Designing a nanobody against an Alteromonadaceae polyketide cyclase

The target was a polyketide cyclase / dehydrase and lipid transport protein from Alteromonadaceae, or one domain of it: MLDSVGVTIRKEDKCQMVNVYYQKKIAAKPQALRDILLDHHNLSDFFNAYFSVLRQENTNEISGGKGCVREVSILGVRFKEEMVHADDKRIEYRVVGDFPVKAHTGSIEFVPKENATLVSYRIRCRAPWYIPRWLLQRFLQNDVEQCLNRLGARFDSR

The starting nanobody, numbered sequentially along its chain, was: EVQLVESGGGLVQPGGSLTLSCAASGSISGASITAWYRQAPGKKRELVAGILNNGSTFYMDSVKGRFTISRDNAKNSVYLQMNSLRAEDTAVYYCAALFLRESVYIYWGQGTLVTVSS

Modelled complex:
Amino acid sequence: MLDSVGVTIRKEDKCQMVNVYYQKKIAAKPQALRDILLDHHNLSDFFNAYFSVLRQENTNEISGGKGCVREVSILGVRFKEEMVHADDKRIEYRVVGDFPVKAHTGSIEFVPKENATLVSYRIRCRAPWYIPRWLLQRFLQNDVEQCLNRLGARFDSR
Amino acid sequence: EVQLVESGGGLVQPGGSLTLSCAASGSISGASITAWYRQAPGKKRELVAGILNNGSTFYMDSVKGRFTISRDNAKNSVYLQMNSLRAEDTAVYYCAALFLRESVYIYWGQGTLVTVSS
């Protein structure tokens, strides 16, 4: 009896968590890549989504940086994202509130490598009950891969 | 407001086929996801198959290759063709239309029972 209760694993936390990751070495300086990814108006070049800026960045922040709020429209879903941090090393953003996902963070890191930048993109969130984790995982994984592949292609000399 | 009514459930032998239908009282063409869920006794409701706003389809792994979801926007209807049915497919099947904009609106049908048994 007691060990059955005491051994119960909180599977809802494990089953709900989504963690996607992709990295790509891109032949550009960190600042150039950052500036492109903070050009919210043109992010549809990198994502299958439409973006509009609802609120500008906080005072003394870089253009499109911390405090900026954008509306995202993808596949009939519309929600807001807030930029939490932006500099030469990292961009971080989150979904505002708990829709369409919970506890969301998006993080893009830039590490200089000789003639290039190693760009690492990670999204973490909790899937709501009406969206299975496997489906959300597949969409978000495709998003991060497509973003970095398209970004890399912009600087590809081939 | 959208009302959904499922039909086509019943008793079928393993390996058999059924087609489920879902008729909507209003337009479902604008839904973010139009989907079939199922719930077996004692289990959580799970998504089986769905159609995204852009027409793309997706399936849970256990039904890929056996089930086909389709939508007829002119008839405001969605269908689930279920082939090669197995005992573990036994469940109440629910049609759903999910409108996921700035908030969640989900319209559910009342369900149709599918029993796969020898």

Every structure and outcome here was computed, and none was measured in an assay.

Round 1 made the replacement V104P in CDR3, and predicted binding was far weaker than for the starting design. V104 had rested against target F99 and Y130, whereas the variant could not be placed reliably. Proline restricts the backbone and may have distorted the loop.

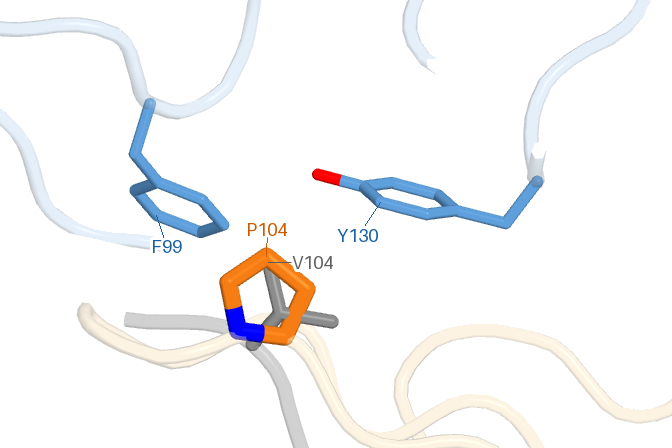
V104P beside target F99 and Y130, with the old side chain gray, the new one orange and target residues blue. Here and below, any dashes link polar atoms that lie close in one sampled model; a bond that most other predictions lack is treated as absent in the text.

In round 2, L100I in CDR3 scored below the incumbent, still the starting design. Leucine had touched target V77, F99 and Y130 and shared a backbone hydrogen bond with target R78. Isoleucine kept only V77 and F99, and binder S32 lost its hydrogen bond to the backbone of target G76. Branching nearer the backbone apparently fitted less well.

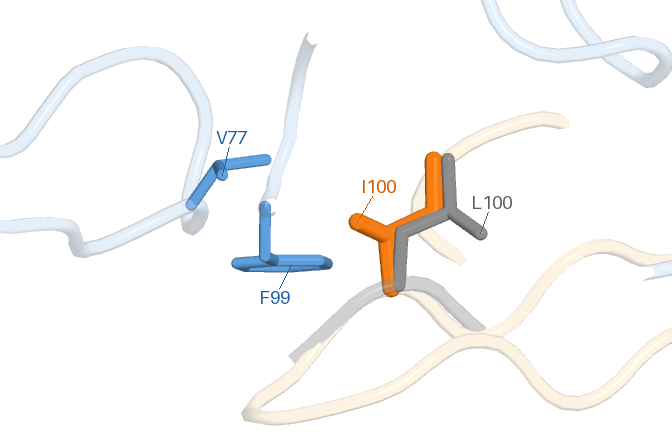
L100I with target V77 and F99, the old binder overlaid on the new pose.

Round 3 combined S32Y in CDR1 with L100I, giving a much poorer predicted binder with no dependable pose. The drop exceeded that for L100I alone, suggesting that tyrosine was too bulky where serine had bonded to target G76.

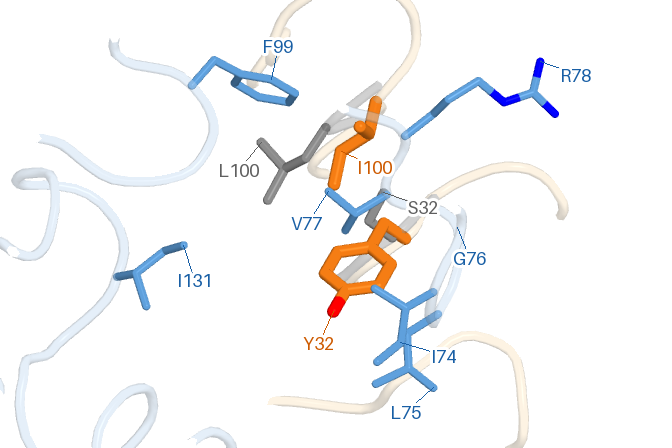
S32Y and L100I on the earlier pose, with target I74, L75, G76, V77, R78, F99 and I131.

Round 4 paired L98R with I106L in CDR3, and predicted affinity was much lower. L98 had lain against target Y130, and I106 against target W129 and Y130. The variant's placement was uncertain. A charge in this hydrophobic cluster may have been costly, but neither replacement was tested alone.

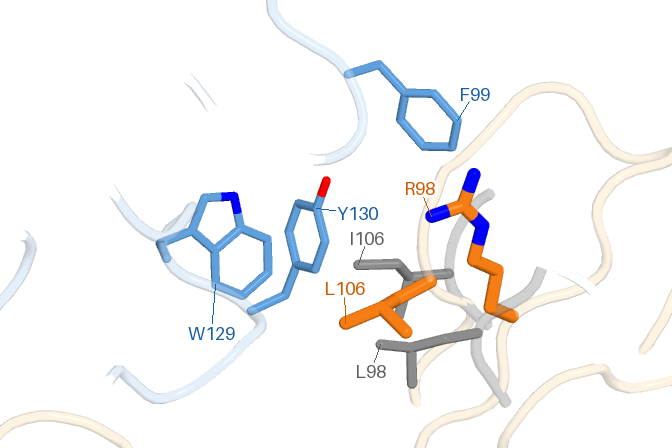
L98R and I106L on the earlier pose, with target F99, W129 and Y130.

With L98F in round 5, the modelled interaction became far weaker, and no reliable complex emerged. Phenylalanine is hydrophobic like leucine, so the site beside target Y130 seemed to select for size and shape too.

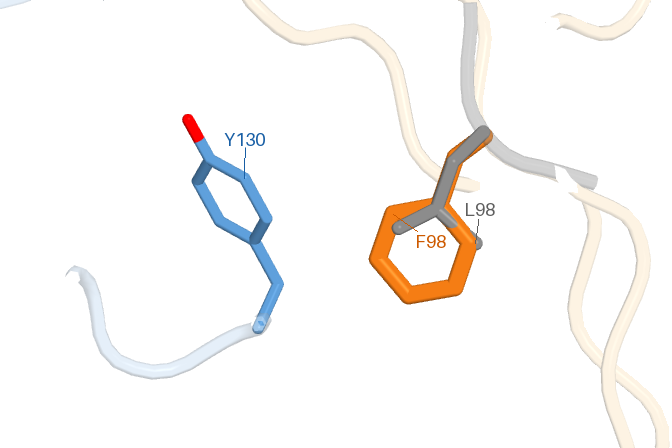
L98F beside target Y130.

Round 6 introduced E102D and S103G in CDR3. Predicted binding was stronger, and the variant became the incumbent. E102 had shared a backbone hydrogen bond with target R78 but sat near the similarly charged target E71. The shorter aspartate instead formed a salt bridge with R78, while binder R101 gained packing against R78 and backbone hydrogen bonds with it and target G76. Position 103 only grazed target F99 either way. Better charge pairing or a more flexible loop could have helped, and the two were not separated.

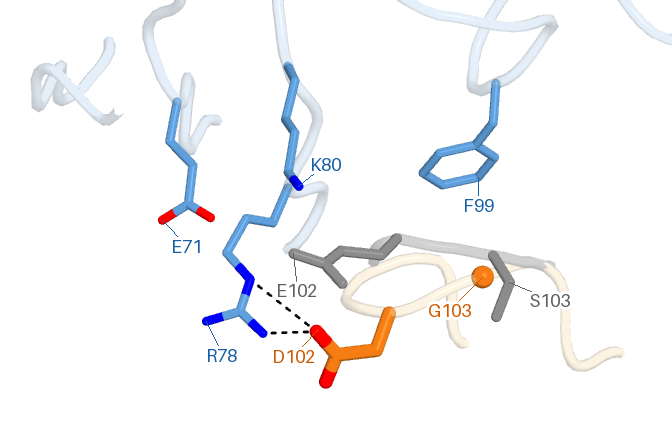
E102D and S103G with target E71, R78, K80 and F99.

In round 7, N53L in CDR2 gave higher predicted affinity and was carried forward. Both side chains leaned on target L75, but leucine probably offered that nonpolar residue a better partner than a polar amide did.

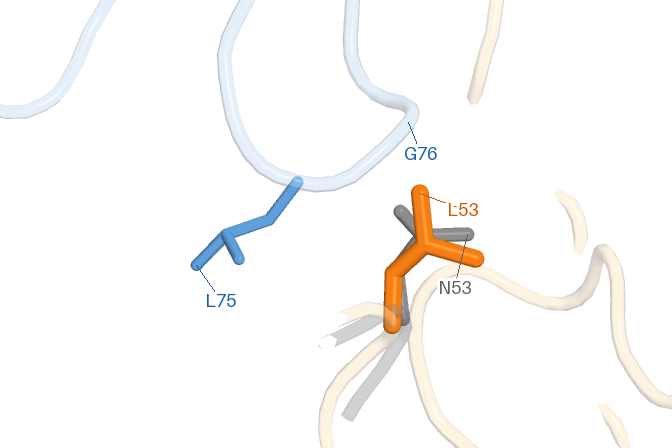
N53L beside target L75 and G76.

Round 8 tried N54S in CDR2 with R101K in CDR3, and the pair scored far below the incumbent. Serine scarcely reached target L75, against which asparagine had packed. Lysine stayed against the similarly charged target R78 and kept the backbone bond to target G76, but lost the one to R78. Binder W108 also left target W129. Either replacement could have been responsible.

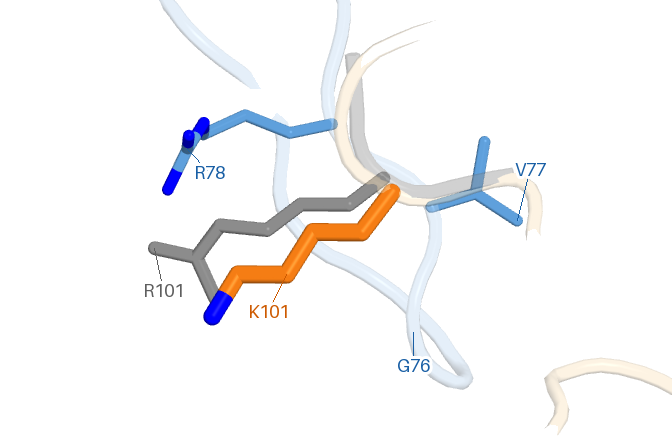
R101K with target G76, V77 and R78.

Round 9 brought L98Y and V104L into CDR3, and predicted binding was much weaker. Both original residues had met target Y130, with V104 also reaching target F99. The variant had no trustworthy pose, perhaps because larger side chains crowded this aromatic patch.

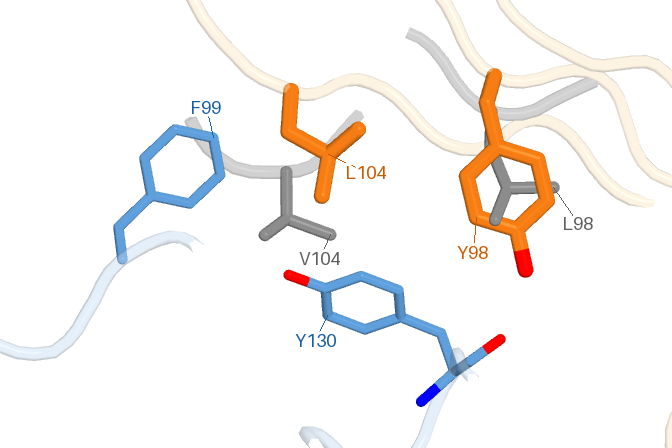
L98Y and V104L on the earlier pose, with target F99 and Y130.

Round 10 repeated L100I on the updated incumbent, producing a far poorer predicted binder. This time isoleucine retained the packing against target V77, F99 and Y130. However, binder S32 and R101 lost their hydrogen bonds to target G76, and binder L52 parted from target F139. The altered shape seemed to disturb contacts beyond its own site.

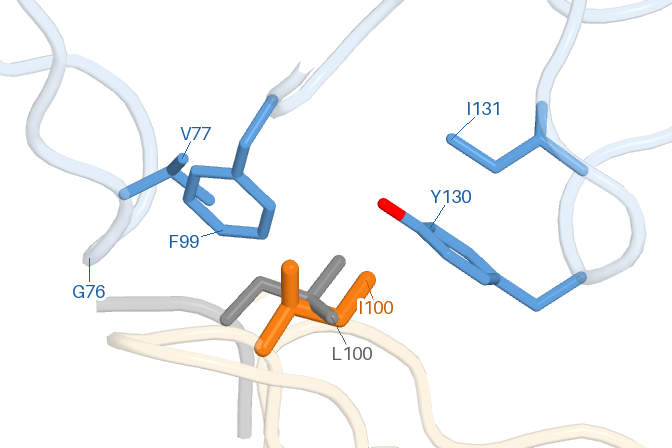
L100I with target G76, V77, F99, Y130 and I131.

In round 11, Y59L in CDR2 scored above the incumbent and replaced it. Tyrosine had only brushed target W134 and R138, and leucine only brushed W134, so local contacts did not explain the gain. Elsewhere, binder F58 and M60 gained packing against target P132, and binder Y37 traded a hydrogen bond to target Y130 for contact with target W129. Binder R101 lost its backbone-to-backbone bonds with target G76 and R78. The benefit may have come from a resettling of the interface.

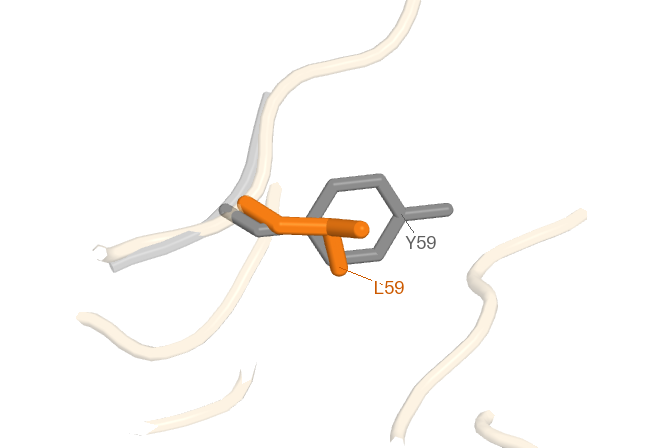
Y59L, with the old binder overlaid on the new pose and no target residue near enough to draw.

Round 12 joined S32L in CDR1 to F58A in CDR2, and predicted affinity was far lower. No convincing pose remained. Leucine lacked the hydroxyl with which S32 had bonded to target G76, and alanine lacked the ring that had covered target P132, W134 and L135. Either loss might have mattered.

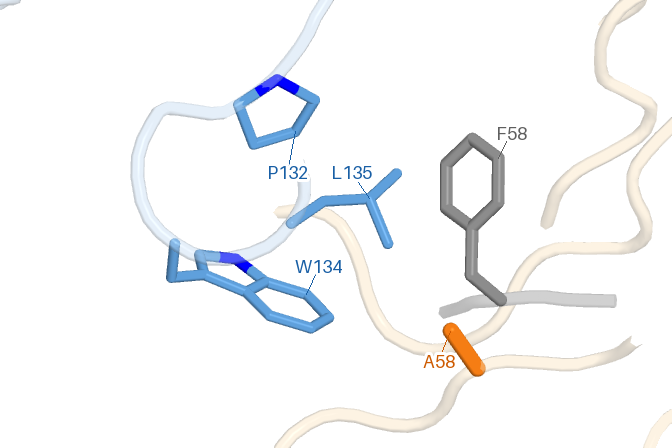
F58A with target P132, W134 and L135.

After S32T in CDR1 and R101F in CDR3 in round 13, the modelled interaction was much weaker. Both positions lost hydrogen bonds to the backbone of target G76, and threonine merely skimmed that loop. Phenylalanine still lay against target R78 and formed a backbone bond with it, but binder L100 lost its own bond to R78 and its contact with target V77. Together, the replacements probably loosened the hold on this segment.

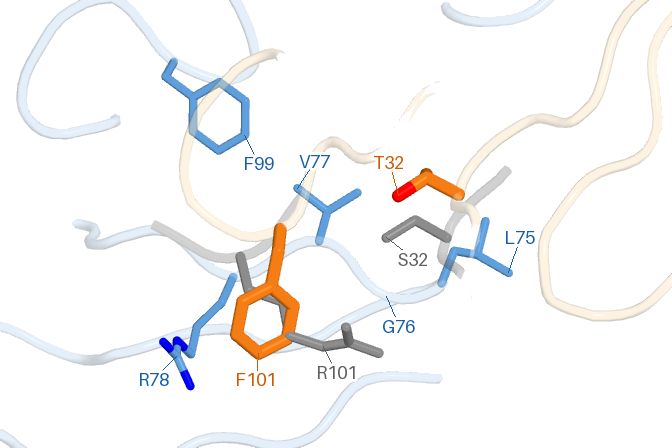
S32T and R101F with target L75, G76, V77, R78 and F99.

Round 14 tested L100N, which made a much poorer predicted binder that could not be positioned with confidence. A polar amide was presumably ill suited to the hydrophobic site leucine had filled among target V77, F99 and Y130.

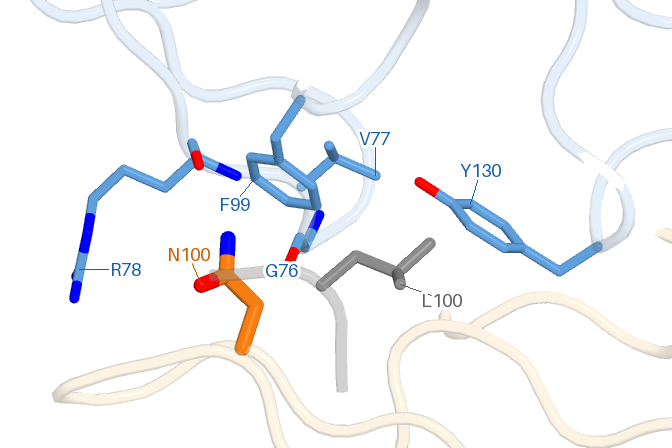
L100N on the earlier pose, with target G76, V77, R78, F99 and Y130.

In round 15, I106T in CDR3 scored far below the incumbent. Isoleucine had pressed against target W129, which the smaller, more polar threonine hardly touched. Binder L98 picked up contact with W129, and the backbone bond to target R78 passed from binder L100 to R101. However, R101 stopped packing against R78, and binder S32 lost its bond to target G76. The tryptophan apparently needed a fuller nonpolar partner.

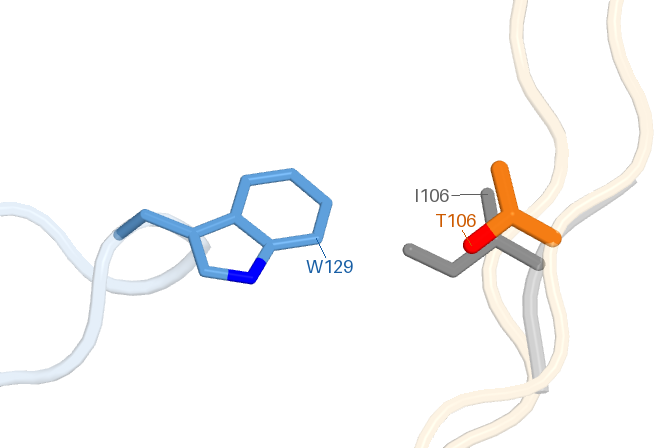
I106T beside target W129.

Round 16 made the replacement L100F, and predicted binding was far weaker, with no reliable pose. The ring was probably too large or rigid for leucine's place among target V77, F99 and Y130.

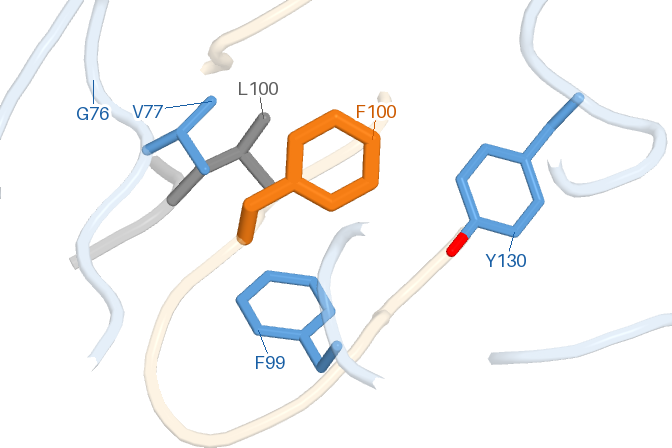
L100F with target G76, V77, F99 and Y130.

The best design carried N53L, Y59L, E102D and S103G, had a confidently modelled interface and scored far above the start: EVQLVESGGGLVQPGGSLTLSCAASGSISGASITAWYRQAPGKKRELVAGILLNGSTFLMDSVKGRFTISRDNAKNSVYLQMNSLRAEDTAVYYCAALFLRDGVYIYWGQGTLVTVSS

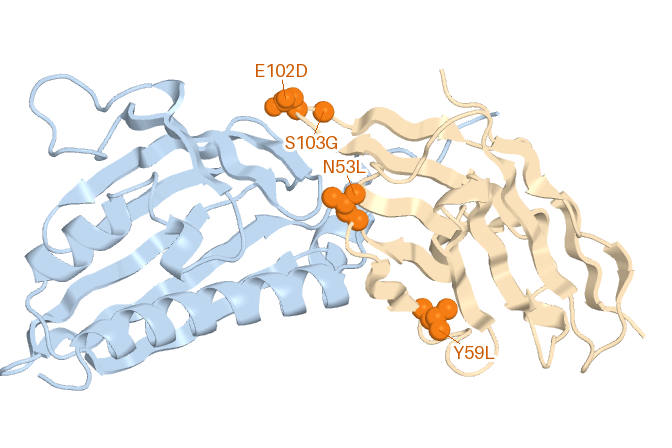
The final complex, with the target pale blue, the binder pale orange and side chains differing from the start as orange spheres.

Overall, the predictions favored closely fitted aliphatic side chains in CDR3: binder L98, L100, V104 and I106 against the hydrophobic surface of target V77, F99, W129 and Y130. Leucine at 100 outscored isoleucine, asparagine and phenylalanine. Binder Y37 and W108 added aromatic contact with target W129, binder L47, F58 and M60 gathered around target P132, and binder L52 and L53 met target F139 and L75, respectively. Leucine was also preferred at 59, apparently indirectly.

Along target G76 to K80, the favored design offered polar partners: a small serine at 32, arginine at 101, and aspartate at 102, accompanied by glycine at 103. That aspartate ultimately formed salt bridges with target R78 and K80, despite lying near target E71. The predictions argued against aromatic rings at 98 or 100, polar side chains at 100 or 106, and proline at 104, and, less directly, against enlarging S32 or removing the ring of F58.